How a nanobody covers the helix-and-strand face of UPF0102 protein B5F81_07885

The binder in this review is a nanobody, and it covers a mixed surface on its target, UPF0102 protein B5F81_07885 from Muribaculaceae. One side of that surface is a helix with small, nonpolar and charged residues. The other is the exposed edge of a strand, bordered by loops. Poses and outcomes alike came from a computational model that scores predicted interfaces; nothing here was measured.

Target sequence: MDGRRHSVGKAGEDAAAAYLESLGHEILARGWRNGHLEVDIISETGKYLHFVEVKTRFFPEVTPASAVNRAKMLNMCRAARAYLAMHPASKEVRFDVVAVSANDRGGAIIEYIEDAFLPFF

Starting nanobody: QVQLVESGGGLVQAGGSLRLSCAASGFKYRIEHTGWYRQAPGKEREFVAAIEWDDGKTYYADSVKGRFTISRDNAKNTVYLQMNSLKPEDTAVYYCAVFQSLPGGSNVVELYWGQGTQVTVSS

Predicted starting complex, target first:
């Protein structure tokens, strides 16, 4: 039985982390897992705690960078609650998206969407 | 075509200094951010420092704050990393990264990496 899962490519996640760091984010975790819950990047800026979904797009002209389905939104909210239970903090939670495509020259095209959706409370 | 050329690496004794340069050419669009990242053998690439091209705002990893200074020369499209008080744990390949703005929004960029320059700090 195959219990191994492959997520968004490491190169895409590396590019996303590098960009967030260039904006002053401190990366707290990458590939964070708690049971079924997964968060690609958890980062911190000032008073914000960011839960970041990294999307690797092979066909960027077809798939909008901002698209996050409802089930993923709910799982990210659950993940944020689980993370804060384990790492208590007085920070405002943000849910962000970073969309990454490879370019033909060994680099990446990156679109960062801050506050892509609000938590359900 | 886009080119990033790093220079200034080398072997230096602990407590010494080095200055890295990254010259960028061939960019069609405006550079938004540049930064330095490093990778030691068997470790993940890690952030060192970054600078916003227009307003000069800088960011540093905690491990280098107070010892390293990032700067830029917009006329030469060059970013510098002044590394003082070097320690053996600073030994790594140092990579320049450039984030060029693209049409499509304020947060749409293209990332390019340099080929890296080796820094070795002996104890």
């Amino acid at each position: 039985m195959d219990g191994r899962r492959h997520s968004v490519g490491k190169a895409g996640e590396d590019a996303a982390a590098a960009y967030l760091e260039s904006l002053g984010h401190e990366i707290l975790a990458r590939g964070w897992r708690n049971g079924h819950l997964e968060v690609d990047i958890i980062s911190e800026t000032g008073k914000y705690l960011h839960f970041v979904e990294v999307k690797t797009r092979f066909f960027p002209e077809v798939t909008p960078a901002s698209a996050v389905n409802r089930a993923k939104m709910l799982n990210m909210c659950r993940a944020a609650r689980a993370y804060l239970a384990m790492h208590p903090a007085s920070k405002e939670v943000r849910f962000d998206v970073v969309a990454v495509s490879a370019n033909d020259r060994g680099g990446a095209i990156i679109e960062y969407i801050e506050d892509a959706f609000l938590p359900f409370f | 075509q886009v080119q990033l050329v790093e220079s200034g690496g080398g072997l230096v004794q602990a407590g010494g200094s080095l200055r890295l340069s990254c010259a960028a050419s061939g960019f069609k669009y405006r550079i938004e951010h540049t930064g330095w990242y490093r990778q030691a053998p068997g470790k993940e690439r890690e952030f060192v420092a970054a600078i916003e091209w227009d307003d000069g705002k800088t960011y540093y990893a905690d491990s280098v704050k107070g010892r390293f200074t990032i700067s830029r020369d917009n006329a030469k499209n060059t970013v510098y990393l002044q590394m003082n008080s070097l320690k053996p744990e600073d030994t790594a390949v140092y990579y320049c990264a450039v984030f060029q703005s693209l049409p499509g929004g304020s947060n749409v960029v293209e990332l390019y990496w340099g080929q890296g320059t080796q820094v070795t700090v002996s104890s």

In the starting model, the long CDR3 loop did most of the work. The binder's Asn107, Val109 and Leu111 paired backbone to backbone with the target's Tyr112, Ile110 and Ala108, extending the target's strand. The binder's Phe99 sat against the helix at the target's Ala18, Tyr19 and Ser22, and also reached Ile110. CDR1 and CDR2 covered the end of the helix around the target's Ser22 and Leu23, while framework Glu44 formed a salt bridge with the target's Lys10. Each design below was compared with the running best, which at the outset was this nanobody.

The first design combined two CDR3 swaps, E110F and L111Y. Glu110 had hydrogen-bonded to the target's Asn103 and packed against Ile109; Leu111 had packed on Ala15 and Ile110 besides its backbone pairing with Ala108. Predicted binding was greatly reduced, and the running best stood. The model settled on no trustworthy placement for either new residue. Two bulky aromatic rings may have been too large for this stretch, but the pair was tested together, so neither swap can be blamed alone.

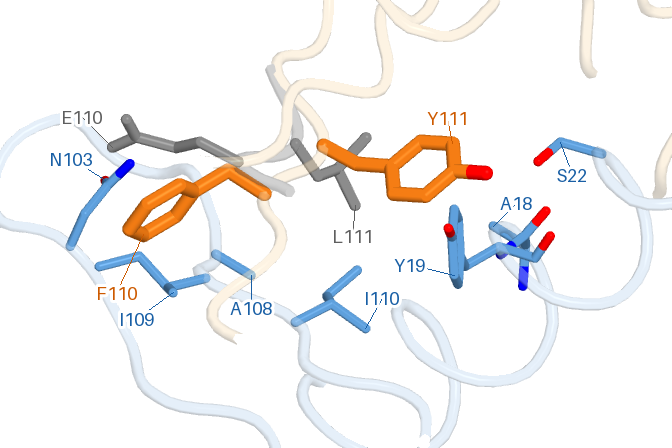
E110F and L111Y laid onto the earlier design's pose, near the target's Ala18, Tyr19, Ser22, Asn103, Ala108, Ile109 and Ile110; old side chains are gray, new ones orange and target residues blue. Throughout, dashed lines are the polar contacts of just the one model drawn; some don't hold up in repeat predictions, and the text doesn't count them.

The next design carried V108T, also in CDR3, where Val108 had packed on the target's Glu111. The modelled interface deteriorated badly, so Val108 was kept. Thr108 made only glancing contact with the target's Ile109, Ile110 and Glu111, and the whole pose shifted, moving the binder's Glu44 away from the like-charged Asp14. Threonine is close to valine in size but more polar, so weaker nonpolar packing may have contributed, though that seems a small cause for so large a drop.

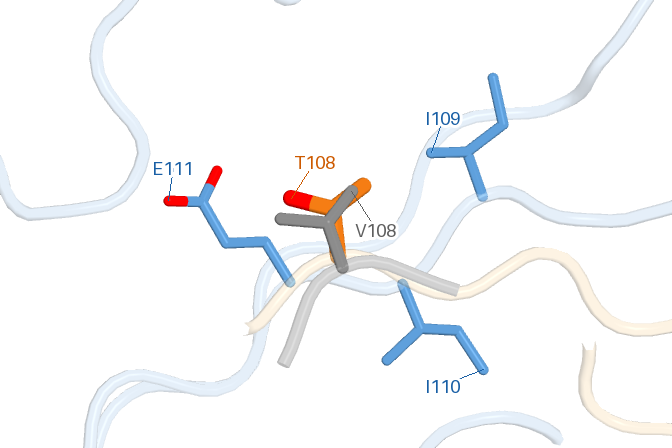
V108T beside the target's Ile109, Ile110 and Glu111.

H33N came next, in CDR1. His33 had packed on the target's Ser22 and Leu23 at the end of the helix. The swap was computed to be strongly unfavorable and was dropped. Asn33 had no reliable modelled position. Asparagine is smaller and lacks an aromatic ring, so it probably offered less surface to Leu23.

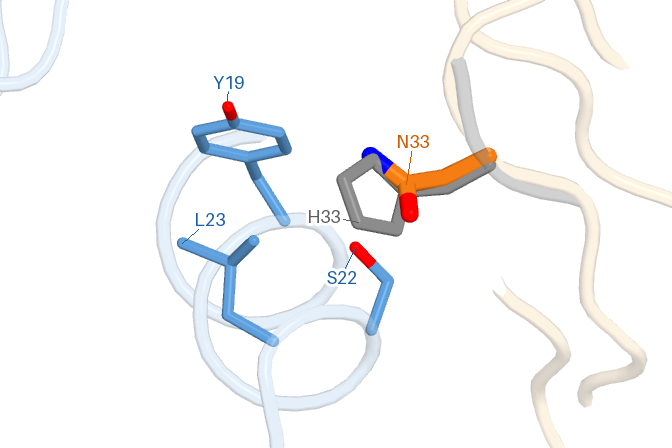
H33N laid onto the earlier design's pose, near the target's Tyr19, Ser22 and Leu23.

Attention then moved to Phe99 in CDR3, with its packing on the target's Ala18, Tyr19, Ser22 and Ile110. The swap was F99Y, which keeps the ring and adds a hydroxyl. Predicted binding was far weaker, and Phe99 stayed. The model could not place Tyr99 with confidence. The likely difficulty is the added polar group in a largely nonpolar contact.

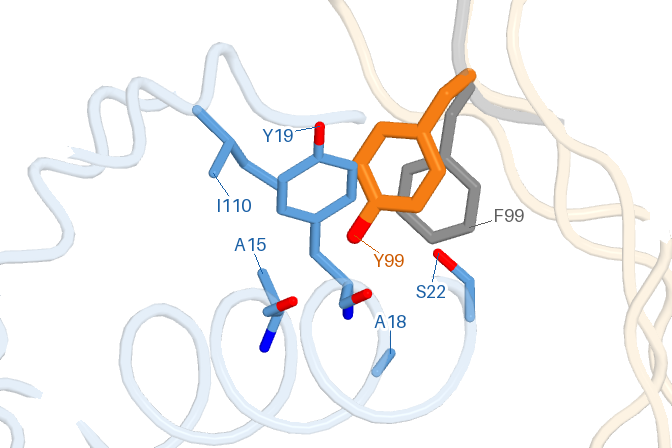
F99Y laid onto the earlier design's pose, near the target's Ala15, Ala18, Tyr19, Ser22 and Ile110.

Another design put methionine at two CDR3 positions, F99M and E110M. This replaced the same ring against the helix, along with the glutamate that had bonded to the target's Asn103 and packed on Ile109. The modelled interface again fell far below the running best, which was retained. Neither methionine was placed convincingly. Methionine is nonpolar but has no ring, and it cannot replace glutamate's charge; which loss mattered more cannot be told from a joint test.

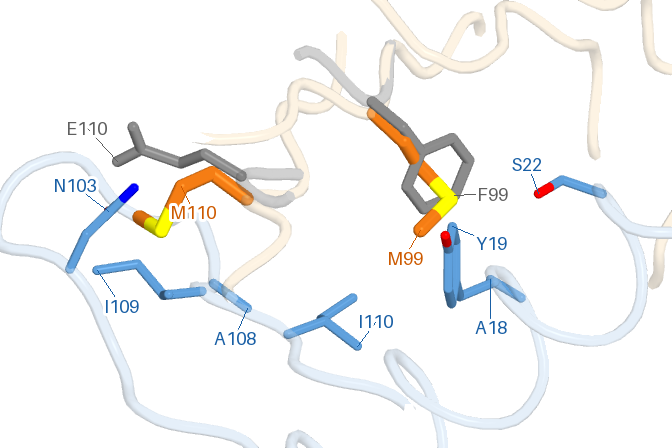
F99M and E110M laid onto the earlier design's pose, near the target's Ala18, Tyr19, Ser22, Asn103, Ala108, Ile109 and Ile110.

V109Y changed the middle of the CDR3 strand. Val109 had packed on the target's Tyr19 and Ile110 while its backbone paired with Ile110. The swap was computed to be very unfavorable, leaving the running best as it was. Tyr109 found no dependable position. Tyrosine is much larger than valine, and the space between helix and strand may not have had room for it.

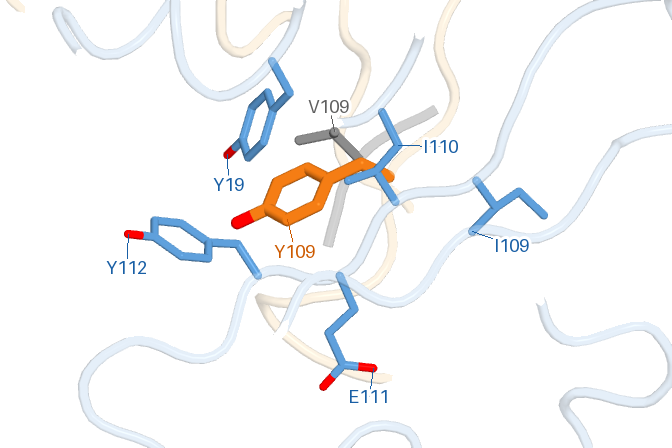
V109Y laid onto the earlier design's pose, near the target's Tyr19, Ile109, Ile110, Glu111 and Tyr112.

F99H returned to the ring that packed on the target's Ala18, Tyr19, Ser22 and Ile110, this time as a single swap. Predicted binding dropped sharply, and phenylalanine remained. His99 could not be positioned reliably. Histidine is aromatic but smaller and more polar, which probably suits this greasy contact poorly.

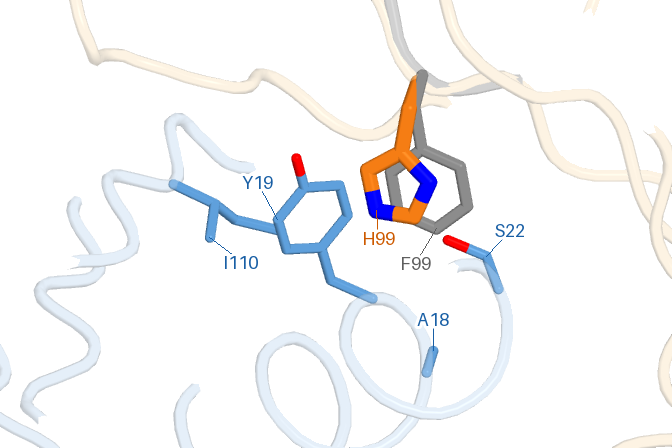
F99H laid onto the earlier design's pose, near the target's Ala18, Tyr19, Ser22 and Ile110.

The following design paired F99Y with L111N, altering both the helix-facing ring and the leucine that packed on the target's Ala15 and Ile110. It was predicted to bind far more weakly, and neither swap was kept. Both new residues lacked a credible pose. F99Y had already done badly alone, so this result says little about L111N by itself, although asparagine would be expected to pack less well on nonpolar neighbors.

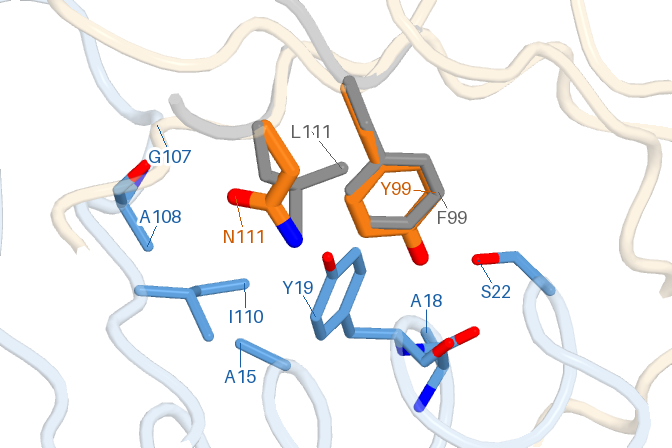
F99Y and L111N laid onto the earlier design's pose, near the target's Ala15, Ala18, Tyr19, Ser22, Gly107, Ala108 and Ile110.

V108I revisited the CDR3 position where Val108 packed on the target's Glu111. Predicted binding was improved, and Ile108 became part of the running best. The new side chain packed on the same glutamate. Isoleucine is slightly larger and equally nonpolar, so a little more buried surface is a plausible reason.

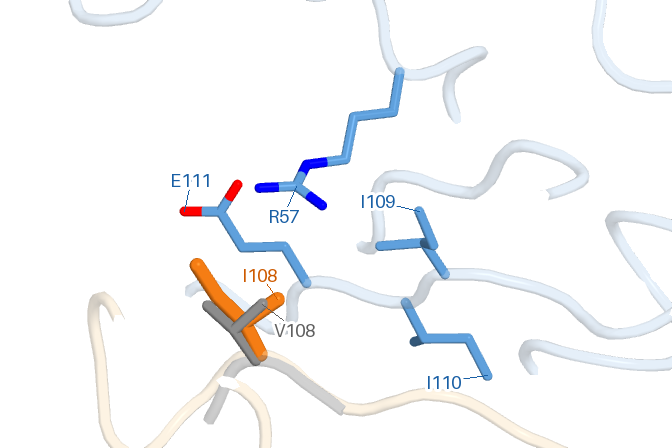
V108I beside the target's Arg57, Ile109, Ile110 and Glu111.

The next design joined E32K in CDR1 to I108T in CDR3. Glu32 had only grazed the target's Tyr19, while Ile108 packed on Glu111. The modelled interface improved, and both swaps were carried forward. Lys32 now hydrogen-bonded to the target's Tyr19, whereas Thr108 touched Ile109, Ile110 and Glu111 only lightly. The new hydrogen bond may have helped, but the swaps were not separated, and it remains open why threonine was tolerated here after doing so poorly in the starting background.

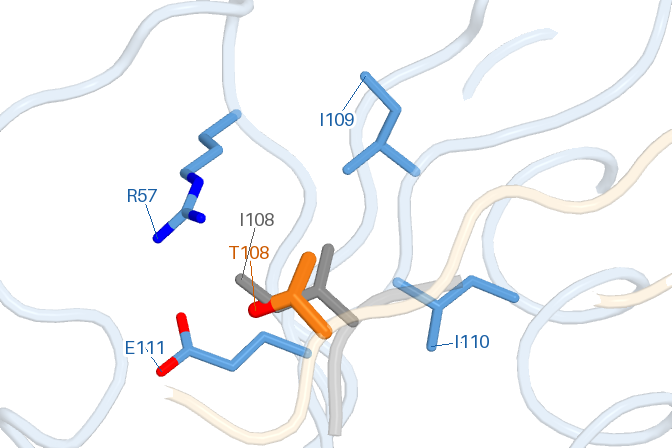
I108T, the CDR3 half of this design, beside the target's Arg57, Ile109, Ile110 and Glu111.

E52R and D54S were then made together in CDR2, at two positions with no steady contact with the target. Predicted binding was stronger again, and both joined the running best. The new residues made no steady contact either, and the binder's Tyr59 even lost its packing on the target's Ser22. The contacts therefore do not explain the gain; the loss of two negative charges and addition of a positive one could act at longer range, but that is only a possibility.

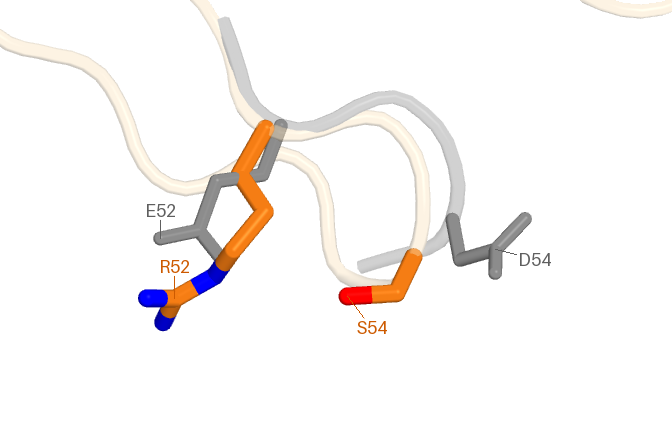
E52R and D54S, with no target residue close enough to be drawn.

S106P followed in CDR3, at a serine without steady target contact. Predicted binding was essentially unchanged, so the serine was kept. Pro106 made no steady contact with the target either, which fits the flat result.

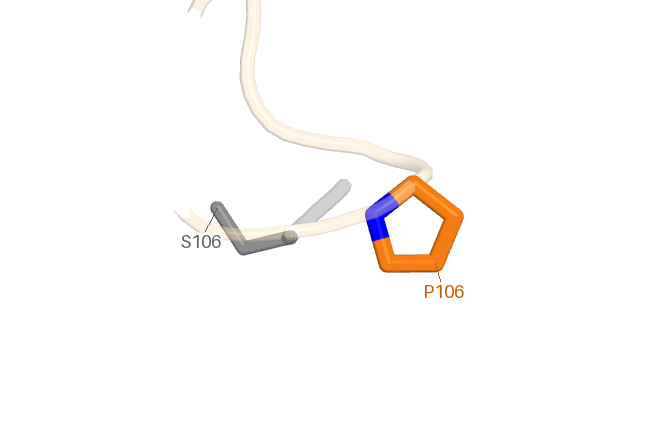
S106P, with no target residue close enough to be drawn.

H33F tested CDR1 again. In the running best, the His33 side chain hydrogen-bonded to the backbone of the target's Ser22 as well as packing on Ser22 and Leu23. The swap was computed to be highly unfavorable and was not adopted. Phe33 kept the packing but lost that hydrogen bond, the likeliest local cause. Elsewhere, the binder's Tyr112 gained a hydrogen bond to the target's Asn103 and packing on Gly107, while Leu111 lost its backbone hydrogen bond to Asn103.

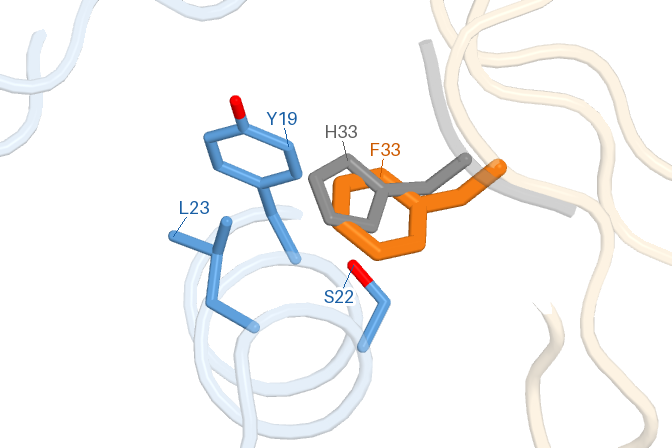
H33F beside the target's Tyr19, Ser22 and Leu23.

L102N and L111S were combined in CDR3. Leu102 had packed on the target's Ile109; Leu111 had packed on Ala15 and Ile110, with backbone hydrogen bonds to Asn103 and Ala108. The modelled interface deteriorated severely, and both leucines stayed. Neither replacement had a confident position. Two smaller, polar side chains probably gave up nonpolar packing, though the share of each is unknown.

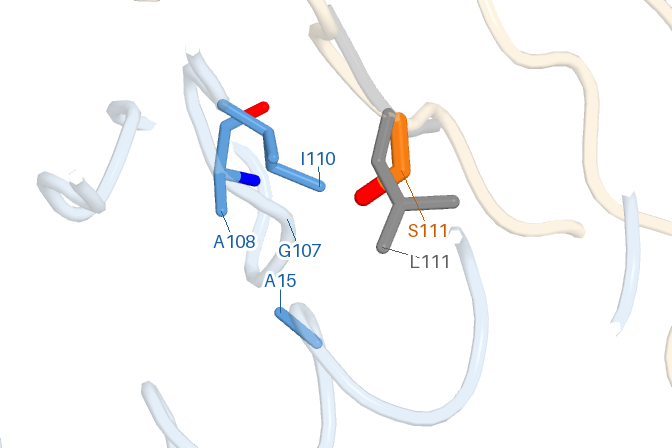
L111S laid onto the earlier design's pose, near the target's Ala15, Gly107, Ala108 and Ile110.

A50Q placed a longer, polar side chain in CDR2, where Ala50 had packed on the target's Ser22. Predicted binding was reduced, though less drastically than in the severe failures, and alanine was retained. Gln50 still packed on Ser22 and hydrogen-bonded to its backbone, and the binder's Glu44 gained a salt bridge with the target's Arg30. Against that, Lys32 lost its hydrogen bond to Tyr19, and His33 and Tyr59 lost their packing on Leu23. The larger side chain may have disturbed its neighbors.

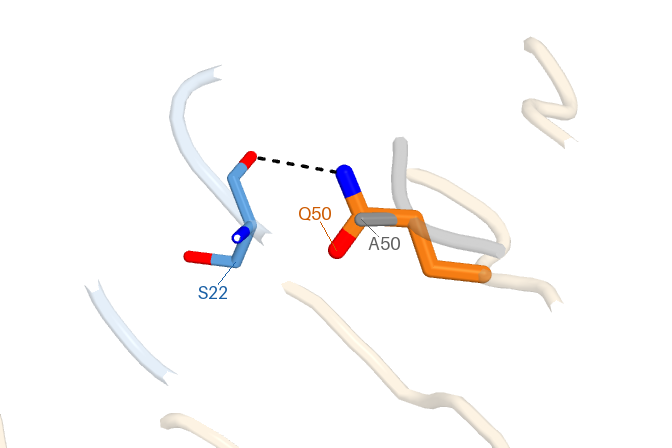
A50Q beside the target's Ser22.

The overall best was therefore the design that added E52R and D54S to E32K and Thr108. It differed from the starting nanobody by E32K, E52R, D54S and V108T, and its predicted binding was far stronger than at the start.

Final nanobody: QVQLVESGGGLVQAGGSLRLSCAASGFKYRIKHTGWYRQAPGKEREFVAAIRWSDGKTYYADSVKGRFTISRDNAKNTVYLQMNSLKPEDTAVYYCAVFQSLPGGSNTVELYWGQGTQVTVSS

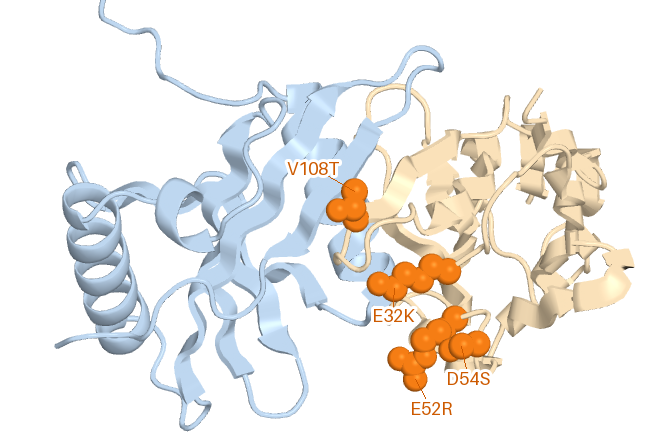
The whole final complex, with the target pale blue, the binder pale orange and the side chains that differ from the start shown as orange spheres.

What this target wants, as far as the predictions go, is a CDR3 that pairs with its strand while filling the nonpolar groove beside its helix. They favor phenylalanine at binder position 99: tyrosine and histidine each failed alone, and methionine failed alongside another swap. Valine is favored at 109 over bulky tyrosine. Leucine at 102 and 111 and glutamate at 110, which bonds to the target's Asn103, look worth keeping, but their replacements were only tested in combinations. At 33, histidine supplies both packing and a hydrogen bond at the target's Ser22; neither asparagine nor phenylalanine sufficed. Small alanine is preferred to glutamine at 50. Lysine at 32 is promising for its hydrogen bond to the target's Tyr19, though it was never isolated from Thr108. Position 108 depends on its surroundings: isoleucine beat valine, while threonine failed in the starting design yet was accepted beside Lys32. Away from direct contact, Arg52 and Ser54 were favorable as a pair for reasons the contacts leave open, and position 106 seemed indifferent to proline. The predictions advise most strongly against polar replacements for Phe99 and oversized ones for Val109.